The binder covers a surface of a Trichuris prefoldin subunit made of two helices and the strands and loops between them. One helix is rich in lysine, both carry hydrophobic side chains, and one strand has an exposed edge.

Target sequence: MPIFRLNAMGTNAEEELKKSFQHLQAQRLQTQQSVQQANALIQAQEKKLKKLSIIRSEVLCPIPKSNLFLGIGRMYIHTNEKEICRVLDDATELATNTLELLKTEKAAIEENFKKAEDSVREKIRLIKETSAS

Starting minibinder, 64 residues: MIEIAKSEYIRIYAAFGDDGSLSSLSFELFDEDGNLEFLIIAEGRFSEKEYRKILRVAEKLVED

Folding the sequences together gives this model.
């Protein structure tokens, strides 16, 4: 009977689209979780950068410069303001590079989901065009 | 030693001499895993004006 073939083709196309939406919905939830995690890590790096900037610009200015020490592990090294600034600048560069990497990773996560959404929209458009014919 | 500021990434301690004046500051900076990354110690005799400025900086660090 042609009716069974038409119903099976219509049911299969409807089931295939439903599975595509269910997969997209699962991808949306996973993307939301990944973006939330990336945002938390970005905020942590931004807070670290702000504190390093405050220490470098505001803390070192008001303190006497004659007896400065830098602790590395369990060792204390007599040092000067120039060396402390170098260490703070190195920490700032590392945090800045980490922040840029996190922002790039977040953008890639968002783009991958956008591509998945666009793929499903294209499937809907093609199904509608086939049906209209 | 007295803790004058604490946040997730920075702790600041002050030590006072026998005359009650500020004699030492230490700054402990921590990484994302909570491990001490480096320590800065400043020793000397600090004026009340210098101490008040350091307290204002400590407030900025805690606000975040």
């Amino acid at each position: 009977m042609p009716i069974f073939r038409l119903n099976a083709m219509g049911t299969n196309a409807e089931e295939e689209l439903k599975k595509s939406f269910q997969h997209l919905q699962a991808q949306r939830l996973q993307t939301q979780q990944s973006v939330q995690q990336a945002n938390a890590l970005i905020q942590a790096q931004e807070k670290k950068l702000k504190k390093l900037s405050i220490i470098r610009s505001e803390v070192l200015c008001p303190i006497p410069k004659s007896n400065l020490f830098l602790g590395i592990g369990r060792m204390y090294i007599h040092t000067n303001e120039k060396e402390i600034c170098r260490v703070l600048d190195d920490a700032t560069e590392l945090a800045t590079n980490t922040l840029e990497l996190l922002k790039t990773e977040k953008a890639a996560i968002e783009e991958n989901f956008k591509k998945a959404e666009d793929s499903v929209r294209e499937k809907i458009r093609l199904i509608k065009e086939t049906s209209a014919s | 030693m007295i803790e004058i500021a604490k946040s997730e990434y920075i702790r600041i301690y002050a030590a006072f001499g026998d005359d009650g004046s500020l004699s030492s500051l230490s700054f402990e900076l921590f990484d994302e895993d909570g491990n001490l990354e480096f320590l800065i110690i400043a020793e000397g005799r600090f004026s009340e004006k210098e101490y008040r400025k350091i307290l204002r900086v400590a407030e900025k660090l805690v606000e975040d």

All structures and outcomes here are predicted by a model, and none is measured. Each mutant is built on and compared with the template, the best design so far. Edits are always to the binder.

## Mutant 1

Problem: Do Phe27Trp, Ile40Val, Ile41Ala and Asp64Asn strengthen binding to the target?

Solution: No, predicted binding gets weaker. In the template, Phe27 rests on target Val59, Ile40 on target Ile84, and Ile41 on target Phe69 and Tyr76, while Asp64 pairs with target Lys50. The mutant cannot be placed reliably. Trimming both isoleucines may loosen the packing, but no edit can be singled out.

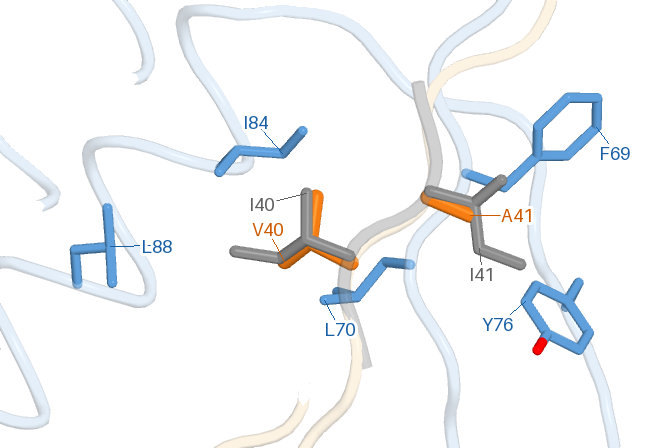
Ile41Ala and Ile40Val, with old side chains gray, new ones orange, and target residues including Phe69, Tyr76 and Ile84 blue. Dashes in these pictures mark polar contacts in a single prediction; the discussion ignores those that don't recur across predictions.

## Mutant 2

Problem: What consequence do Phe27Lys and Leu29Lys have for binding?

Solution: Predicted binding becomes much weaker, and the binder's position is uncertain. The original side chains cover target Val59 and Ile55, respectively. Lysines would probably bury charge against this hydrophobic face.

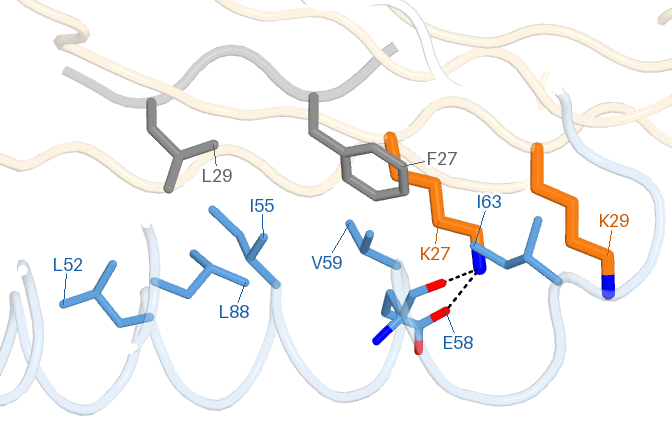
Phe27Lys and Leu29Lys near target Leu52, Ile55 and Val59.

## Mutant 3

Problem: Is there any binding benefit from Ile40Tyr, Glu43Tyr, Phe46Gln and Leu61Ile?

Solution: None. They are a large predicted liability, and no dependable complex emerges. Tyrosine may crowd the place where Ile40 meets target Ile84, and glutamine may poorly replace Phe46 against target Ile63 and Pro64. The other edits could also contribute.

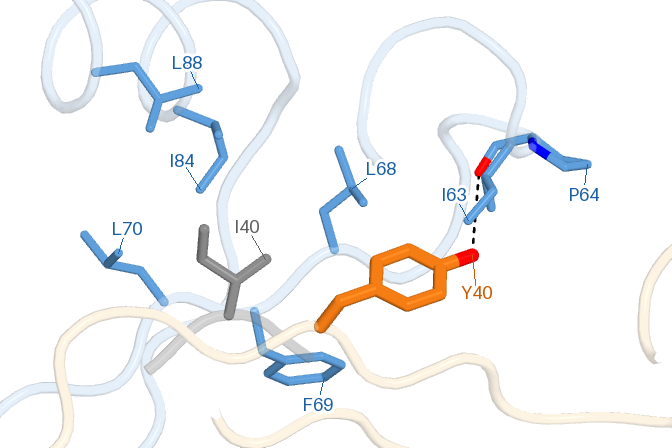
Ile40Tyr among target Leu68, Leu70, Ile84 and Leu88.

## Mutant 4

Problem: Do Glu37Ile and Phe38Gln strengthen binding?

Solution: No, computed binding gets far weaker, with no trustworthy placement. Isoleucine cannot keep the salt bridge from Glu37 to target Lys48. Polar glutamine also seems ill suited to target Leu70, Val87, Leu88 and Ala91, which surround the template's Phe38 ring.

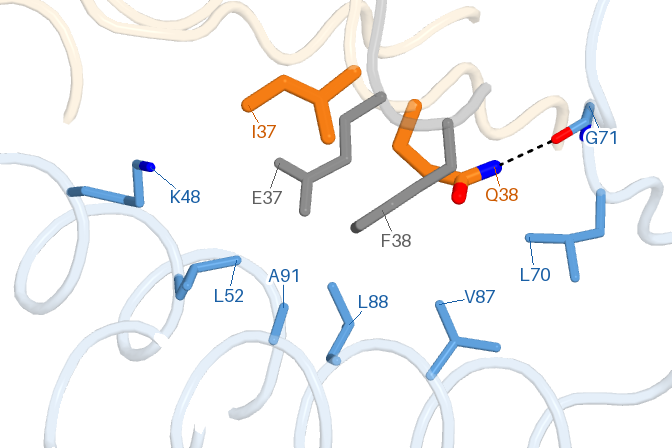
Phe38Gln and Glu37Ile with target Lys48, Leu70, Val87, Leu88 and Ala91.

## Mutant 5

Problem: What consequence does Glu37Gln have for binding?

Solution: Essentially none; predicted binding is about unchanged, and the template stays. A hydrogen bond replaces the salt bridge to target Lys48, and binder Ile54 loses contact with target Ile63. The charge at position 37 appears dispensable.

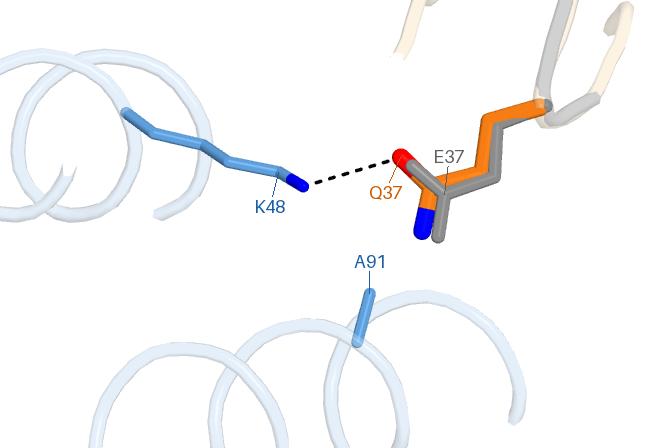
Glu37Gln beside target Lys48 and Ala91.

## Mutant 6

Problem: Is there any binding benefit from Ser7Glu?

Solution: None. It is a predicted liability. Serine's hydrogen bond to target Lys51 becomes a salt bridge with added packing, while binder Phe46 comes away from target Pro64. The local change looks favorable and does not explain the result.

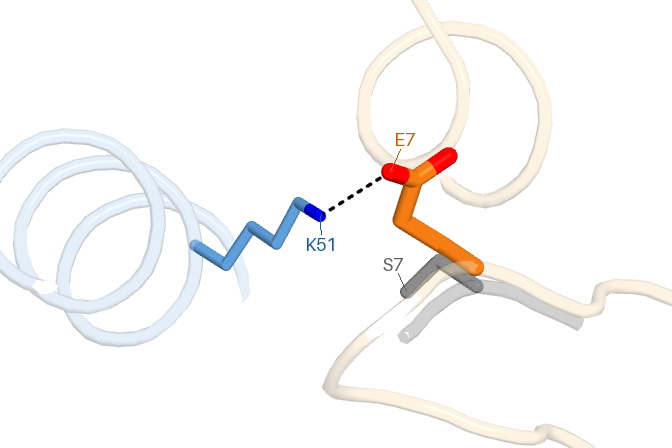
Ser7Glu beside target Lys51.

## Mutant 7

Problem: Does Glu8Asp strengthen binding?

Solution: No, modelled binding stays about the same, and the edit is not kept. Neither acid makes a lasting target contact from this loop, so shortening the side chain probably disturbs little.

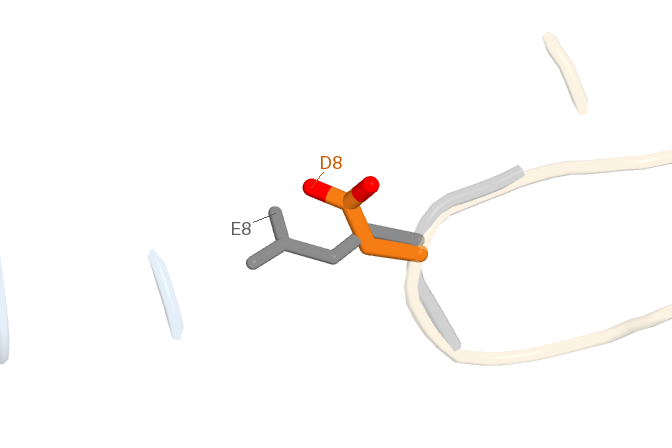
Glu8Asp, with no target residue close enough to draw.

## Mutant 8

Problem: What consequence do Glu37Asp and Leu39Met have for binding?

Solution: Predicted binding becomes stronger, and both edits enter the template. Asp37 gives up the salt bridge to target Lys48. Met39, like leucine, makes a backbone hydrogen bond with target Gly71 and lies against it and target Tyr76. Flexible methionine may fit better, but the contacts show no clear cause and neither edit is tested alone.

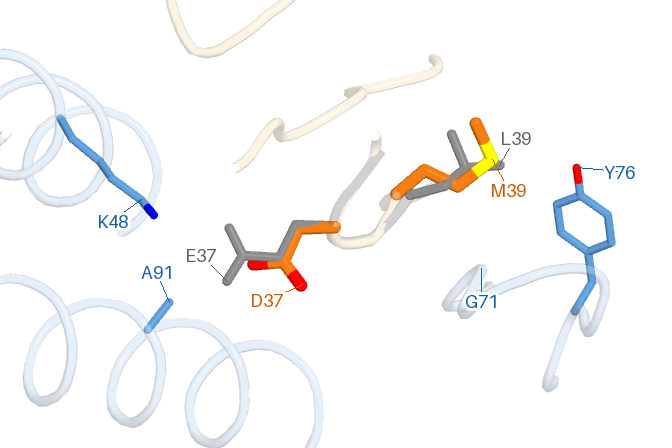
Leu39Met and Glu37Asp with target Lys48, Gly71 and Tyr76.

## Mutant 9

Problem: Is there any binding benefit from Ser24Lys and Phe46Tyr?

Solution: No benefit and no harm are predicted, so the template stands. Position 24 has no steady partner before or after. Tyr46 holds target Pro64 but releases target Ile63, and binder Val57 leaves target Val59. Another aromatic ring seems tolerable in this loop.

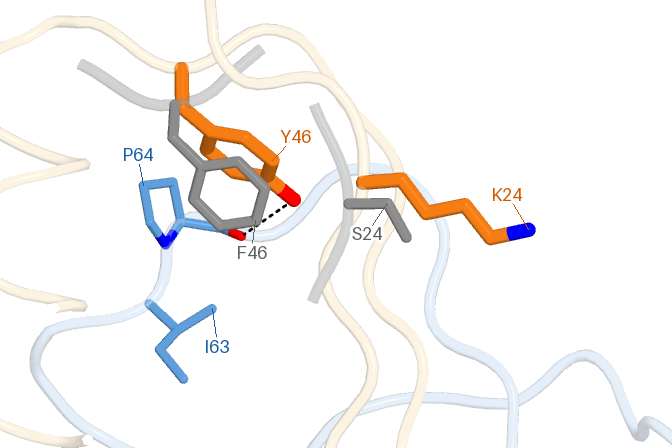
Phe46Tyr and Ser24Lys, shown with target Ile63 and Pro64.

## Mutant 10

Problem: Does Leu61Trp strengthen binding?

Solution: No, binding is expected to weaken. Leucine sits against target Lys51 and Ile54, with a backbone hydrogen bond to the lysine. Tryptophan loses that bond and trades target Ile54 for Ile55. Binder Phe38 and Val57 also change partners, suggesting that the bulky ring shifts the binder.

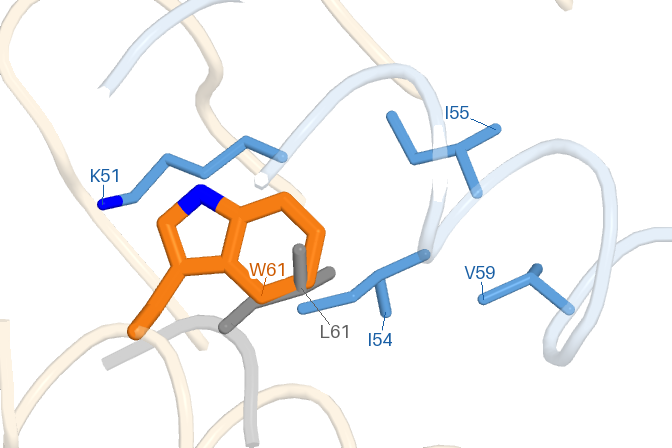
Leu61Trp against target Lys51, Ile54 and Ile55.

## Mutant 11

Problem: What consequence do Ile41Leu, Glu43Asn, Lys60Leu and Glu63Trp have for binding?

Solution: Computed binding becomes weaker. Leu41 preserves its contacts, and Asn43 keeps the backbone bond to target Asn67 but no longer leans on target Phe69. Leu60 forfeits the salt bridge and packing with target Glu58, and Trp63 finds no steady partner. The losses at 43 and 60 are plausible causes, though neither is isolated.

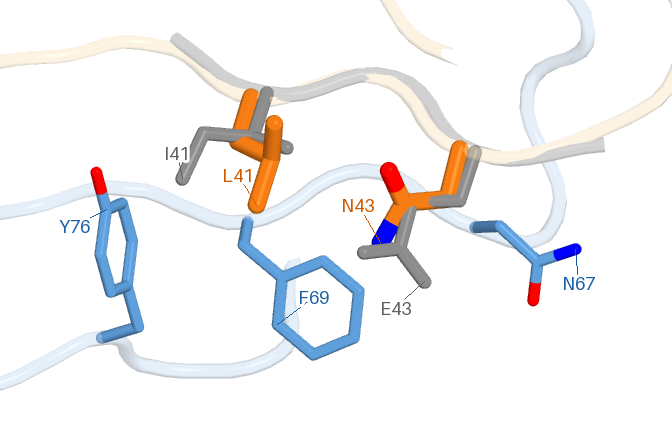
Ile41Leu and Glu43Asn with target Asn67, Phe69 and Tyr76.

## Mutant 12

Problem: Is there any binding benefit from Glu50Asp?

Solution: Neither benefit nor harm is predicted, and the edit is dropped. Glutamate rests on target Pro62, whereas the shorter aspartate only grazes target Pro62 and Pro64. That packing apparently contributes little.

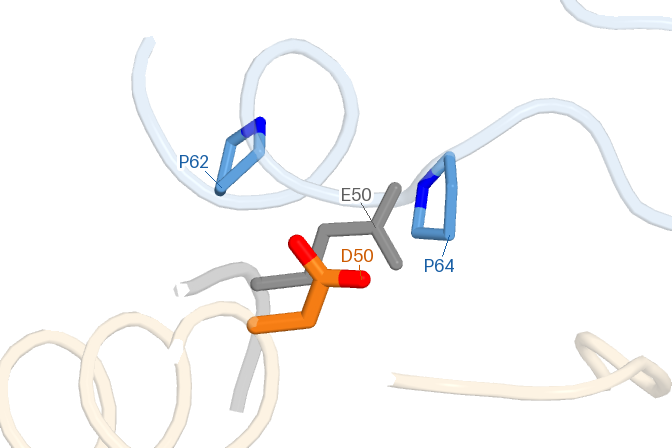
Glu50Asp near target Pro62 and Pro64.

## Mutant 13

Problem: Does Val57Arg strengthen binding?

Solution: No, predicted binding gets weaker. Arginine gains a salt bridge to target Glu58 and a hydrogen bond to its backbone, but loses valine's contact with target Val59. Binder Lys53 also leaves target Pro62. Compact hydrophobic packing may be worth more here than the new polar bonds.

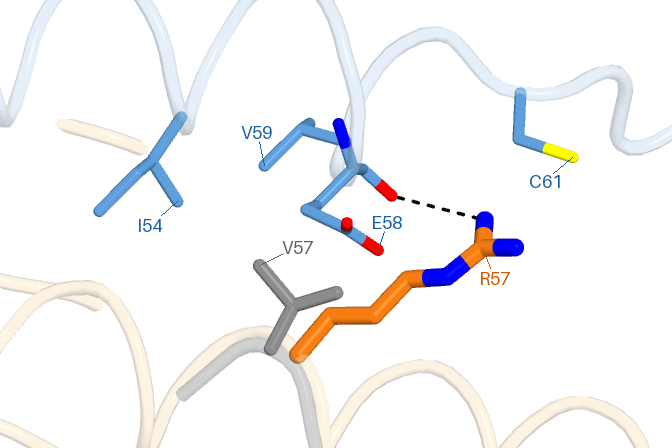
Val57Arg with target Ile54, Glu58 and Val59.

## Mutant 14

Problem: What consequence do Leu29Phe, Leu36Phe, Asp37Glu and Arg45Asn have for binding?

Solution: Modelled binding becomes stronger, and all four edits carry forward. Where Leu29 meets target Ile55, Phe29 reaches target Leu52 and Leu88, spanning both helices. Phe36 and the restored Glu37 only brush the target, and Asn45 has no lasting contact.

Elsewhere, binder Phe27 gains target Ile55, binder Ile54 gains target Val59, and binder Tyr9 bonds to the backbone of target Ala44, though binder Val57 leaves target Glu58. Fuller hydrophobic packing is a likely reason, but the credit belongs to the set.

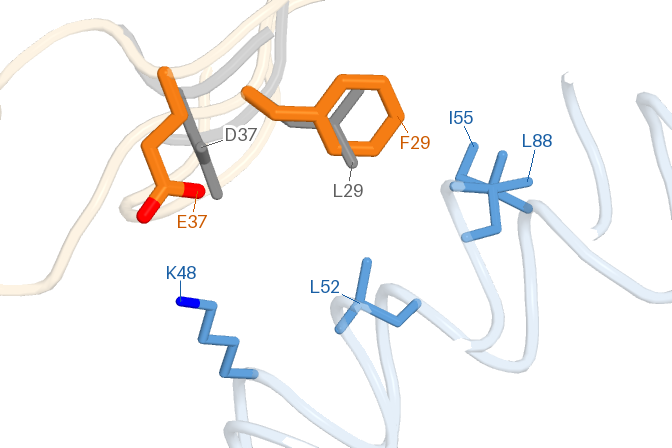
Leu29Phe and Asp37Glu with target Lys48, Leu52, Ile55 and Leu88.

## Mutant 15

Problem: Is there any binding benefit from Phe38Leu and Ile41Val?

Solution: None. The pair is a predicted liability. Phe38 presses on target Val87 and Leu88, while leucine merely skims that area. Val41 retains isoleucine's contacts, but binder Met39 loses its packing against target Gly71. The smaller side chains probably underfill the interface.

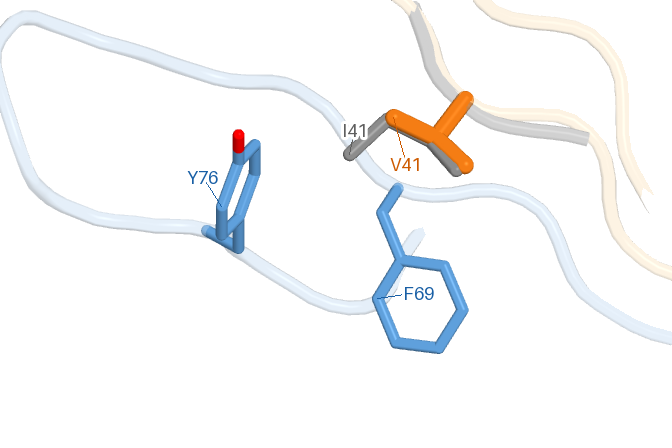
Ile41Val against target Phe69 and Tyr76.

## Mutant 16

Problem: Does Gly44Ile strengthen binding?

Solution: No, predicted binding gets much weaker. Glycine lies lightly against target Ser66, and isoleucine adds only glancing contact with target Pro64 and Lys65. Binder Phe46 loses target Lys65, and binder Ile54 loses target Val59. The loop may need a backbone shape or close approach that glycine allows and a branched side chain resists.

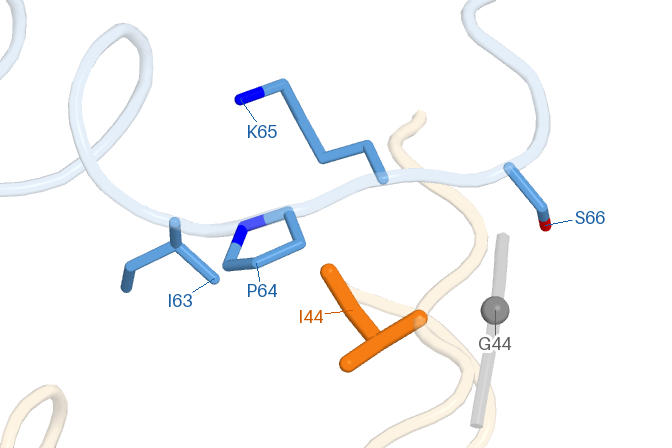
Gly44Ile beside target Pro64, Lys65 and Ser66.

## Mutant 17

Problem: What consequence do Ile40Leu and Lys53Tyr have for binding?

Solution: Computed binding becomes far weaker. Leu40 keeps target Ile84 but loses target Leu88. Tyr53 settles on target Glu58, which lysine only grazes, and bonds to its backbone. Meanwhile, binder Tyr9, Met39 and Ile54 lose contacts. Either the altered branching or the new ring could be unsettling the wider fit.

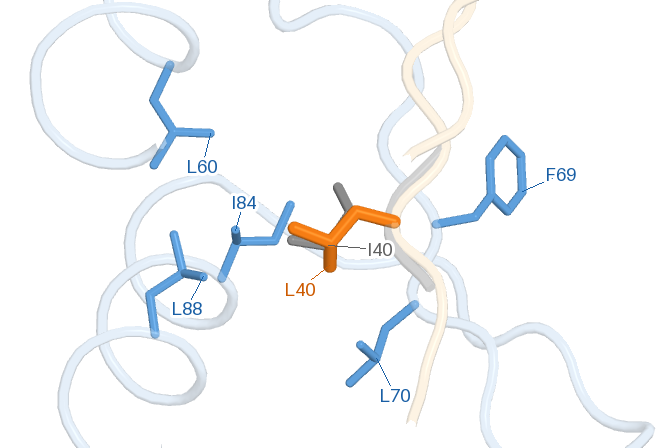
Ile40Leu among target Leu60, Leu70, Ile84 and Leu88.

## Mutant 18

Problem: Is there any binding benefit from Glu50Thr?

Solution: Yes, a predicted benefit, and Thr50 joins the template. Glutamate here just brushes target Ile63 and Pro64, and threonine only the proline, so local contacts explain little. Farther away, binder Glu8 gains a salt bridge to target Lys47 and a backbone hydrogen bond to target Lys51, and binder Tyr9 meets target Lys47. Binder Ser7, Ala42 and Phe46 lose contacts. Since aspartate is neutral in effect on an earlier template, removing the charge or adding a branch may help the binder reseat.

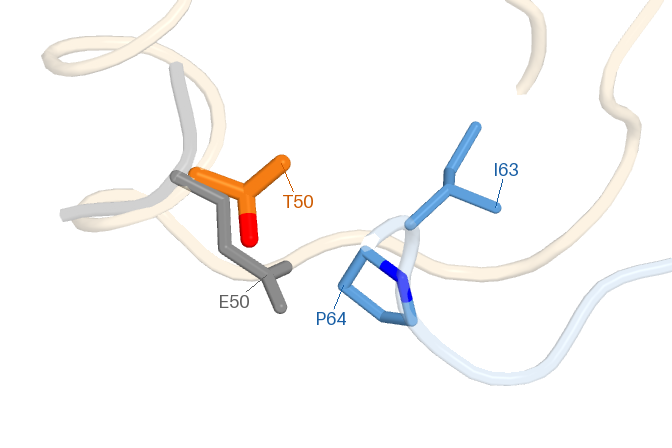
Glu50Thr near target Ile63 and Pro64.

## Mutant 19

Problem: Do Glu37Tyr and Lys53His strengthen binding?

Solution: No, binding is predicted to get far weaker. Tyr37 abandons the salt bridge to target Lys48 and scarcely reaches target Ala91 and Leu94. His53 keeps lysine's contacts with target Glu58 and adds target Pro62, while binder Glu8 loses its bonds to target Lys47 and Lys51. Mutants 5 and 8 manage without the Glu37 bridge, so tyrosine's bulk or the histidine seems a likelier cause than the bridge's loss.

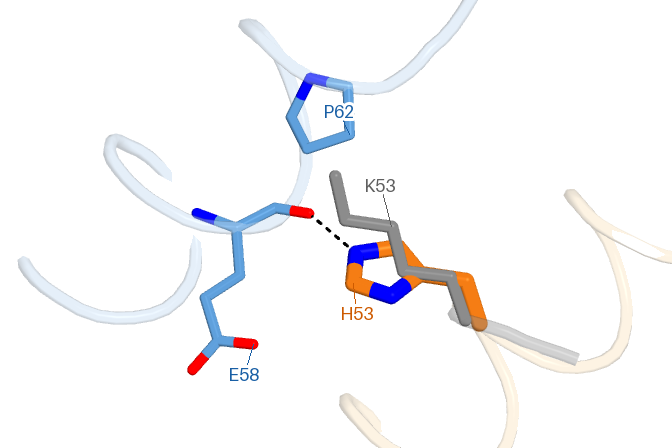
Lys53His with target Glu58 and Pro62.

## The resulting design

The best design is mutant 18: MIEIAKSEYIRIYAAFGDDGSLSSLSFEFFDEDGNFEFMIIAEGNFSEKTYRKILRVAEKLVED

It differs from the start by Leu29Phe, Leu36Phe, Leu39Met, Arg45Asn and Glu50Thr, with position 37 back at glutamate. Its predicted binding is far better than the starting design's, and its interface is modelled with confidence.

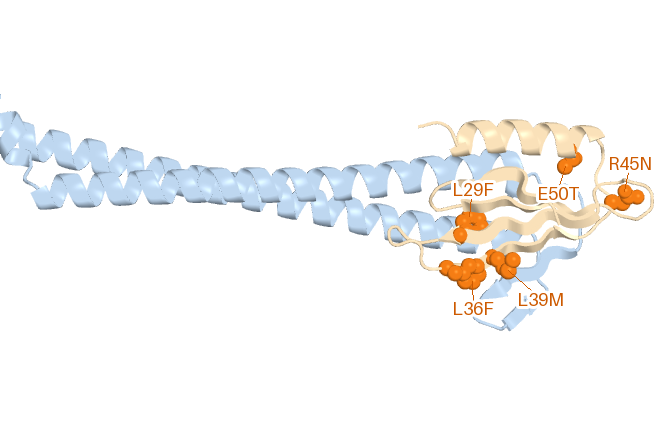
The whole final complex, with the target pale blue, the binder pale orange, and side chains that differ from the start as orange spheres.

## What this target wants

The predictions favor a binder strand that pairs with the target's exposed edge, joining the backbones of binder positions 39, 41 and 43 to target Gly71, Phe69 and Asn67. Along it, they favor well-fitted hydrophobic side chains: aromatic Phe38 on target Val87 and Ala91, branched Ile40 on target Leu60, Ile84 and Leu88, and Met39 and Ile41 on target Tyr76. The binder's Phe27 and Phe29 rings, with Ile10, cover the neighboring helical face.

Around this core, the predictions prefer compact Val57 and Leu61 on the binder's helix, glycine at 44, and threonine over an acid at 50. The best design also pairs binder Lys60 with target Glu58, and binder Glu8 and Glu37 with target Lys47 and Lys48, although position 37 tolerates glutamine or aspartate.

Single edits argue against isoleucine at 44, tryptophan at 61, glutamate at 7 and arginine at 57, the last two despite their new salt bridges. With less certainty, combined edits argue against putting charged or polar residues in the hydrophobic core, shrinking Phe38, or reshaping Ile40 and Ile41.